Designing a minibinder against cytidylate kinase

The target is cytidylate kinase from Dehalococcoides, an enzyme that phosphorylates cytidine monophosphate.

Target sequence: MIDNIVIAFAGLIGSGKSTVSVALAEALGCSRASFGDYVRDVAKKRGLKPEREELQSIGNELIERGWEPFCKSVLSQANWKKGNTIVVDGIRHIEAIQTLLQLTNPSRFILVFISIGEEDRRARLVGKGINEKEQRIKIDSHSTEMQVISLKQKADIILDGTKAIPALVDQVIKYIYSPSQ

Starting minibinder, 68 residues: VEEETALEFIRRRAIENMDLFKTEESFEAMINSELDDFDDIFEGPGSEEGQELVRALLAEYREAKRSQ

Predicted starting complex, target first:
Amino acid sequence: MIDNIVIAFAGLIGSGKSTVSVALAEALGCSRASFGDYVRDVAKKRGLKPEREELQSIGNELIERGWEPFCKSVLSQANWKKGNTIVVDGIRHIEAIQTLLQLTNPSRFILVFISIGEEDRRARLVGKGINEKEQRIKIDSHSTEMQVISLKQKADIILDGTKAIPALVDQVIKYIYSPSQ
Amino acid sequence: VEEETALEFIRRRAIENMDLFKTEESFEAMINSELDDFDDIFEGPGSEEGQELVRALLAEYREAKRSQ
């Protein structure tokens, strides 16, 4: 069992980051935390349906209360203890990375970004019930997507999201076993 | 190349990678996380269609485990 490592995942919508993050945690036999899972759990505990508007409102509330308590709660939901390895998914903001770095110090912190070309992403996102132009405009103008792109600049490893999921998991595992920088 | 909805994409990916997930819990976590990734565009896990997809994929997972 590998100890003392935090593997955080970021990527554009449709990149496959969630599939890779869950598969990696399974392969390593470690805990996985997800910001999305925590927000859904908050909604459930409040007796709210996990609809988009409710989840966005809860997420905004948690951010307004502070990134530190938000990130602590996400880690706590996964039963994380300092020194344990953990995979963290659902990261969409730089502030989450900065806060996680502080909370998990001195653990080795690895930010994985899964990249995908715009043409491949568009092909994966076309919905029969939503016209292509409206869907494209929402994605292109969304402030969360701009923050995700800035996370690419901070990543320790950038993966090609067009590759098969087992290959991506293997790439991360190989990186983990490489000497620390 | 034939166009694919977000839900069709998630279903295909889940089926293609089913064997990577040793437990029903991890498989379900993957499906919900993929649905959550699309929540900004589609109603994601909160939609009736998303919930139906989860149930259908879990049924397929259970059937596949019985065959092993």

The site combines nonpolar surface, including target Ile13, Val22, Ala23, Leu125 and Ile165, with the basic side chains of target Lys17, Arg40, Arg52 and Arg92. Target Ser18, Thr19 and Glu26 offer hydrogen bonds. The starting binder meets this surface mainly through its first two helices and adjoining loops, and each variant mutates the best design so far. All structures and effects described here are computed predictions, untested by experiment.

1. Mutating phenylalanine 21 to leucine and aspartate 39 to alanine is predicted to benefit binding relative to the starting design. In the loop after helix 1, binder Leu21 still lies against target Val22 and Ala23 but no longer reaches Thr19. Binder Ala39 only grazes target Arg52, against which the aspartate rested. New hydrogen bonds join binder Thr23 to target Glu26 and binder Glu43 to the backbone of target Arg52, and these may explain the gain. Both mutations are carried forward, although their effects cannot be separated.

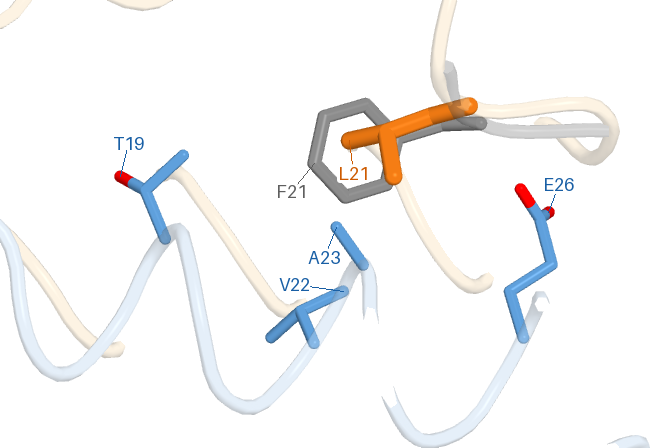
Phenylalanine 21 to leucine, with the old side chain in gray, the new in orange, and target Thr19, Val22, Ala23 and Glu26 in blue. Throughout, dashed lines are the polar contacts of just the one model drawn; the text goes by what most predictions agree on, which may be fewer bonds.

2. The calculations indicate that glutamate 4 to arginine, aspartate 37 to serine, glutamate 43 to alanine and glutamate 49 to glutamine together disfavor complex formation. On helix 2, binder Ser37 hydrogen-bonds to target Lys17 and Ser18 but cannot reproduce the aspartate's salt bridge to the lysine. Binder position 49 loses its salt bridge to target Lys128, and position 4 its backbone bond to target Ala123. Removing so much negative charge beside a basic site is a plausible cause, and the variant is set aside.

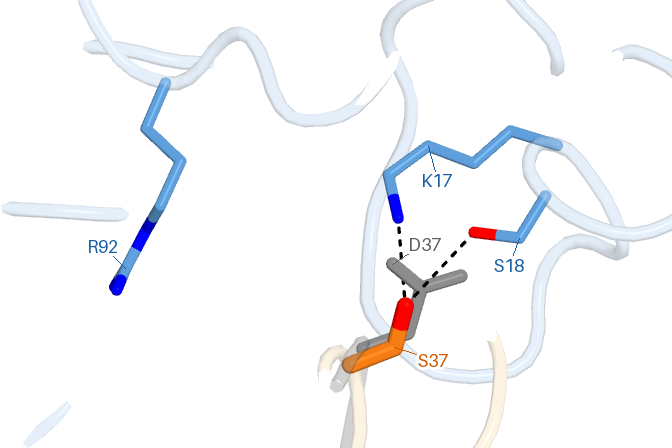
Aspartate 37 to serine, with target Lys17, Ser18 and Arg92.

3. Introducing glutamate 3 to asparagine, arginine 13 to tyrosine, methionine 30 to tyrosine and alanine 39 to tyrosine is expected to make binding far weaker. The binder can no longer be placed reliably, so its new contacts are unknown. Beforehand, binder Arg13 lies against target Thr19 and Ile165, and binder Met30 against target Thr19 and Val22. Aromatic rings may crowd these spaces, but no single mutation can be blamed, and none is kept.

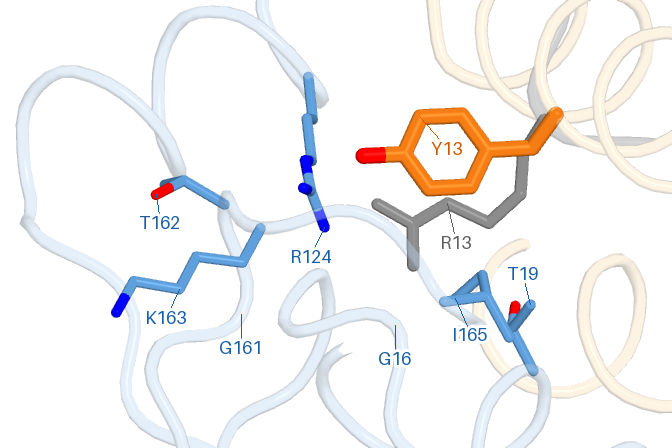
Arginine 13 to tyrosine, with target residues including Thr19, Arg124 and Ile165.

4. For alanine 6 to methionine with methionine 30 to phenylalanine, the predicted outcome against the best design so far is a large loss. Again no trustworthy arrangement of the complex emerges. Binder Ala6 skims target Arg124, Val126 and Gly127 and may have little room to grow. This variant and the preceding one both put a ring at position 30, suggesting, without isolating the effect, that flexible methionine fits better there. Both mutations are dropped.

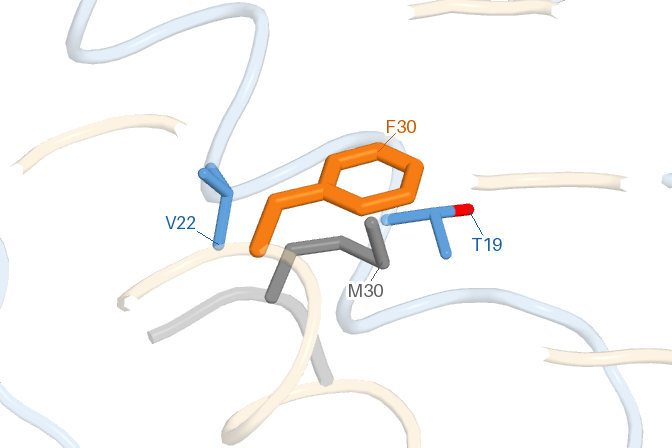
Methionine 30 to phenylalanine, beside target Thr19 and Val22.

5. Mutating glutamate 2 to lysine and serine 26 to alanine is predicted to be detrimental to binding. Binder Ser26, on helix 2, hydrogen-bonds to target Glu26, and alanine lacks the hydroxyl to do so. Position 2 gives up only a glancing contact with target Ala123. The missing hydrogen bond seems the likelier cause, though the charge reversal may contribute, and neither mutation is retained.

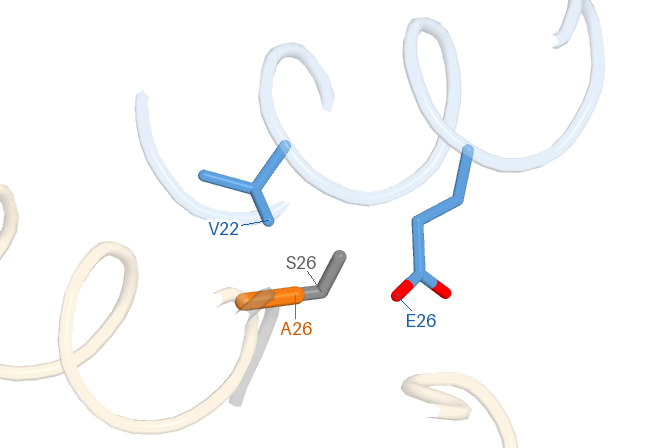
Serine 26 to alanine, beside target Val22 and Glu26.

6. By calculation, lysine 22 to histidine with glutamate 49 to proline is roughly neutral toward complex formation. Binder His22 keeps the loop's backbone bond to target Glu26 and adds a side-chain hydrogen bond, while binder Pro49 forfeits the salt bridge to target Lys128. Either the changes offset each other or neither matters much. The best design so far stands.

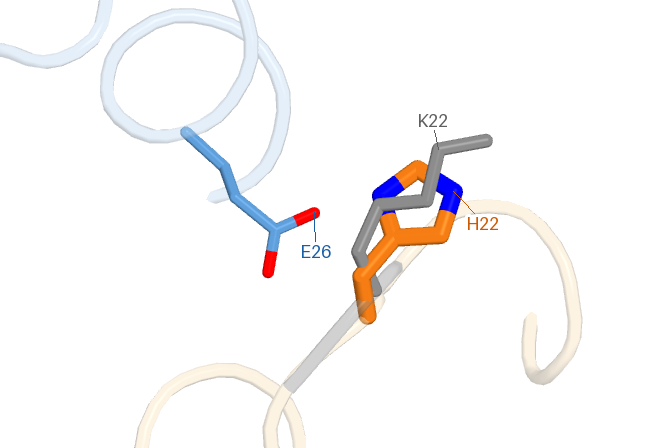
Lysine 22 to histidine, next to target Glu26.

7. Introducing arginine 13 to leucine, lysine 22 to glutamine, aspartate 40 to tryptophan and isoleucine 41 to aspartate is expected to make binding tighter. Binder Trp40 gives up a salt bridge to target Arg92 but spreads against target Val39, Leu55, Gly59 and Arg92. Its neighbor Asp41 takes over the bridge, at the cost of the isoleucine's contacts with target Leu125 and Ile139, and binder Asp37 also pairs with that arginine. Helix 2 thus appears to gain buried surface without sacrificing charge pairing. Binder Leu13 preserves contact with target Thr19 and Ile165 while removing a positive charge near target Arg124, and binder Gln22 behaves as the lysine did. All four are carried forward as a group.

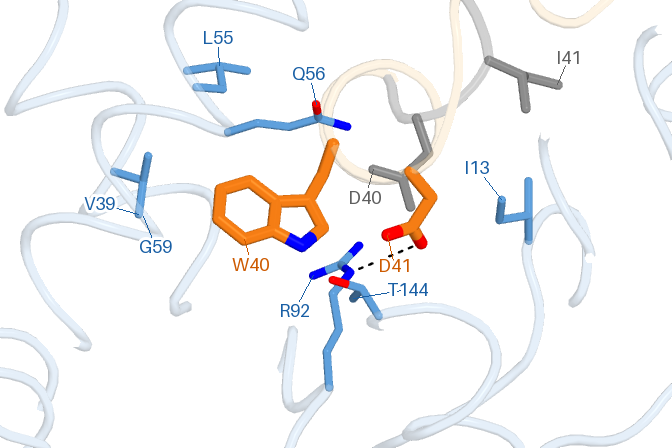
Aspartate 40 to tryptophan and isoleucine 41 to aspartate, with target residues including Ile13, Val39, Leu55, Gly59 and Arg92.

8. For asparagine 32 to arginine, the computed outcome is essentially no change. Binder Asn32 rests against target Arg40, whereas the arginine finds no lasting partner. That contact seems dispensable, and the mutation is not adopted here.

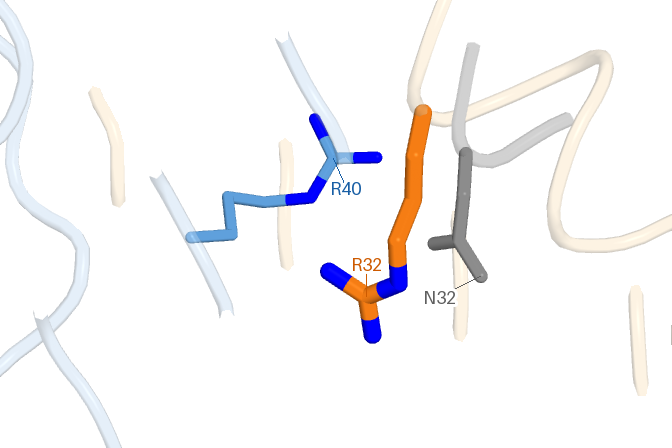
Asparagine 32 to arginine, near target Arg40.

9. Mutating glutamine 22 to arginine and glutamate 49 to serine is predicted to harm binding. Binder Arg22 holds target Glu26 as before, but binder Ser49 loses the bridge to target Lys128. Since variant 6 tolerates that loss, indirect changes may matter more: binder Thr23 loses its backbone bond to target Glu26, and binder Trp40 withdraws from target Val39 and Gly59. The pair is discarded.

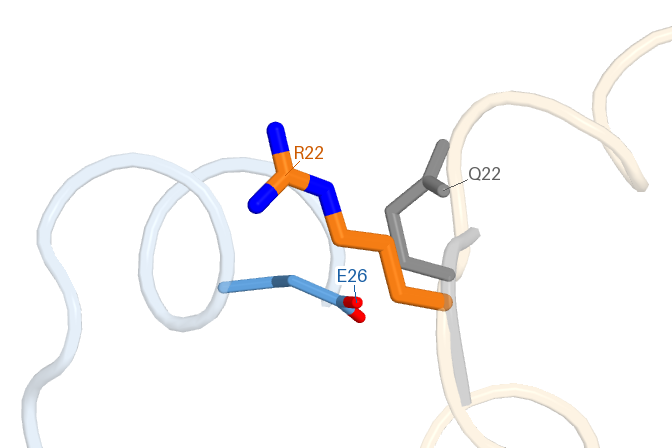
Glutamine 22 to arginine, next to target Glu26.

10. The calculations indicate that glutamate 43 to glycine disfavors complex formation. Both residues merely brush target Arg52, so direct contacts do not explain the result. Nearby, binder Ser47 loses its hold on target Pro50 and Glu51, perhaps because glycine loosens the loop leading into helix 3. The glutamate stays.

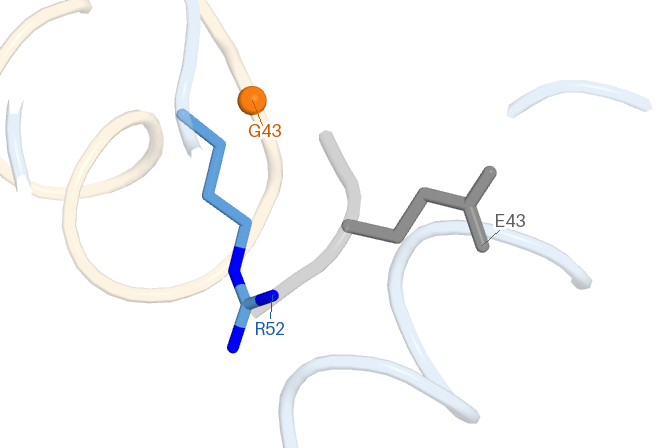
Glutamate 43 to glycine near target Arg52, with the old binder superimposed on the new pose.

11. Changing phenylalanine 42 to glutamate is expected to leave binding much the same. This loop position exchanges nonpolar contact with target Ile13 and Leu125 for a backbone hydrogen bond to target Arg52. The trade appears about even, and the phenylalanine is retained.

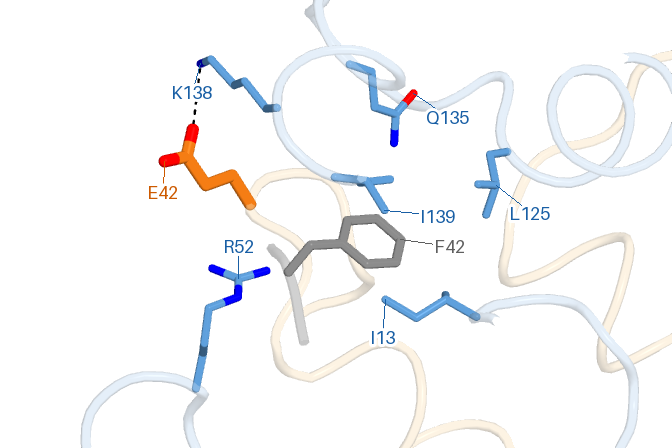
Phenylalanine 42 to glutamate, with target residues including Ile13, Arg52 and Leu125.

12. For glycine 46 to serine, the predicted outcome is neither gain nor loss. Either loop residue makes only marginal contact with target Glu51. Binder Ser47 loses a hydrogen bond to that glutamate and binder Glu48 its salt bridge to target Lys49, suggesting that these polar links contribute little. The glycine remains.

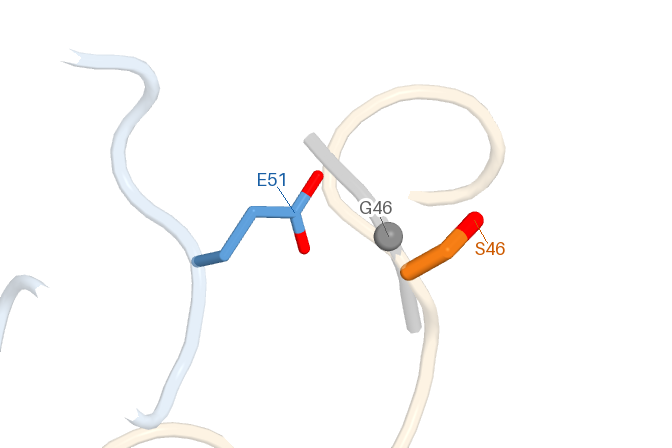
Glycine 46 to serine, near target Glu51.

13. Mutating asparagine 32 to arginine and serine 47 to tryptophan is predicted to benefit binding. On helix 3, binder Trp47 lies against target Pro50 and Glu51, giving up the serine's hydrogen bonds to the latter. Binder Arg32 contacts target Arg40 as the asparagine did. Because the arginine alone is neutral in variant 8, the tryptophan probably supplies the gain, its broad ring suiting the nonpolar face of proline. Both are carried forward.

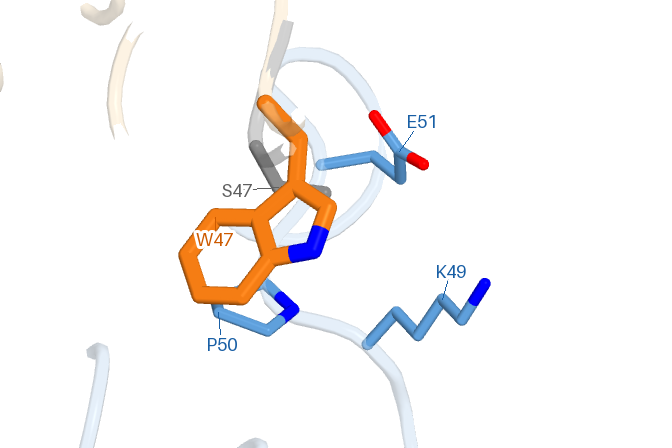
Serine 47 to tryptophan, with target Lys49, Pro50 and Glu51.

14. By calculation, phenylalanine 9 to threonine is about neutral toward complex formation. The smaller residue on helix 1 scarcely reaches target Gly14, on which the ring rests. New contacts elsewhere, such as binder Asn17 with target Thr19 and binder Phe42 with target Gln56, may compensate. The mutation is not kept.

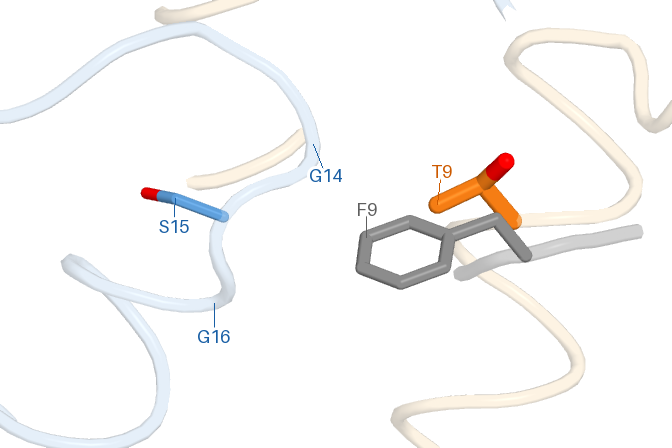
Phenylalanine 9 to threonine, beside target Gly14, Ser15 and Gly16.

15. Introducing glutamate 3 to aspartate, phenylalanine 9 to proline, glutamate 34 to methionine and glutamate 43 to glutamine is expected to make binding far weaker. Binder Glu34 hydrogen-bonds to the backbone of target Ser18 and Thr19 and to the threonine's side chain, an arrangement suited to a carboxylate that methionine cannot replace. Binder position 43 also loses a salt bridge to target Lys138, proline may distort helix 1, and the binder shifts on the target. Any of these could contribute, and the variant is dropped.

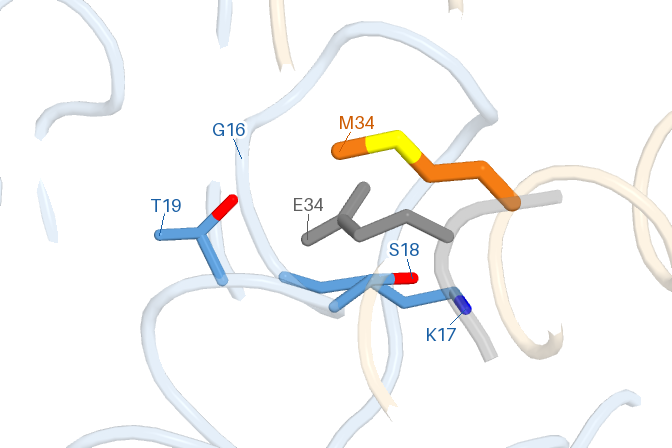
Glutamate 34 to methionine, with target Gly16, Lys17, Ser18 and Thr19.

16. For aspartate 36 to threonine, the computed outcome against the best design so far is a gain. Binder Asp36 forms a salt bridge with target Arg40 but also sits close to target Asp37. Threonine keeps the contact with target Gly36 and holds the arginine through a hydrogen bond instead. Relief of charge repulsion plausibly outweighs the lost bridge, and new contacts between the binder's N-terminal loop and target Val126 may help. The mutation is carried forward.

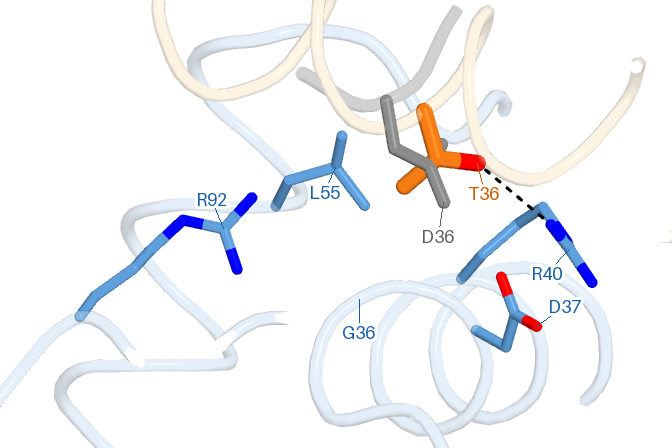
Aspartate 36 to threonine, with target residues including Gly36, Asp37 and Arg40.

17. Mutating leucine 20 to valine and leucine 21 to phenylalanine is predicted to be neutral for binding. Binder Val20 keeps target Pro166 but loses target Ala23 and Ile165, while binder Phe21 extends beyond target Ala23 to Thr19 and Val22. Packing lost at one position seems to be recovered at the next, and neither mutation is adopted.

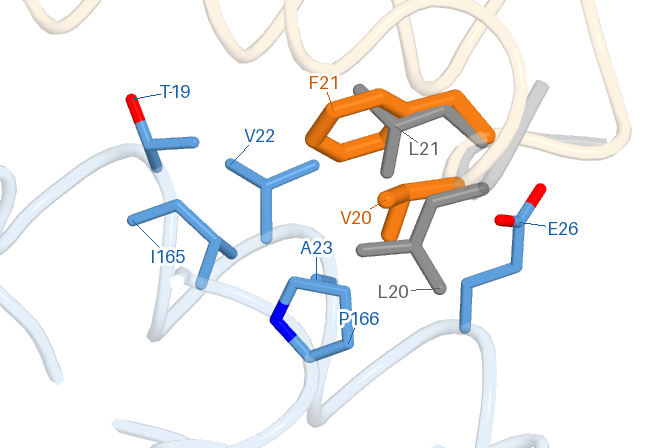
Leucine 20 to valine and leucine 21 to phenylalanine, with target residues including Thr19, Val22, Ala23, Ile165 and Pro166.

The best design overall is variant 16, which is predicted to bind far better than the start, with a confidently modelled interface. It carries the new binder residues Leu13, Leu21, Gln22, Arg32, Thr36, Ala39, Trp40, Asp41 and Trp47.

Final sequence: VEEETALEFIRRLAIENMDLLQTEESFEAMIRSELTDFAWDFEGPGWEEGQELVRALLAEYREAKRSQ

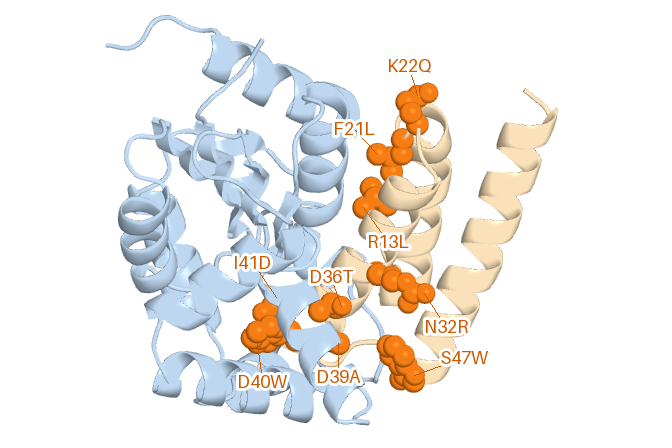
The final complex, with the target in pale blue, the binder in pale orange, and side chains that differ from the start as orange spheres.

The predictions favor a binder whose second helix places acidic side chains precisely: binder Glu34 at the backbone of target Thr19, binder Asp37 between target Lys17 and Arg92, and binder Asp41 beside the same arginine. At binder position 36, where the target presents an acid of its own, neutral threonine is preferred. A hydroxyl at binder position 26, supported by the preceding loop, suits target Glu26.

Around these polar contacts, the favored designs use tryptophan at binder position 40, against target Val39 and Leu55, and at position 47, against target Pro50. They place leucine at position 13 and methionine at position 30, both beside target Thr19. Several of these preferences are inferred from grouped mutations, whereas binder positions 9, 32, 42 and 46 each tolerate a substitution tested alone.

The predictions argue against glycine at binder position 43 and, less directly, against aromatic rings at position 30, proline in helix 1, and removal of the hydroxyl at position 26 or the carboxylates at positions 34 and 37.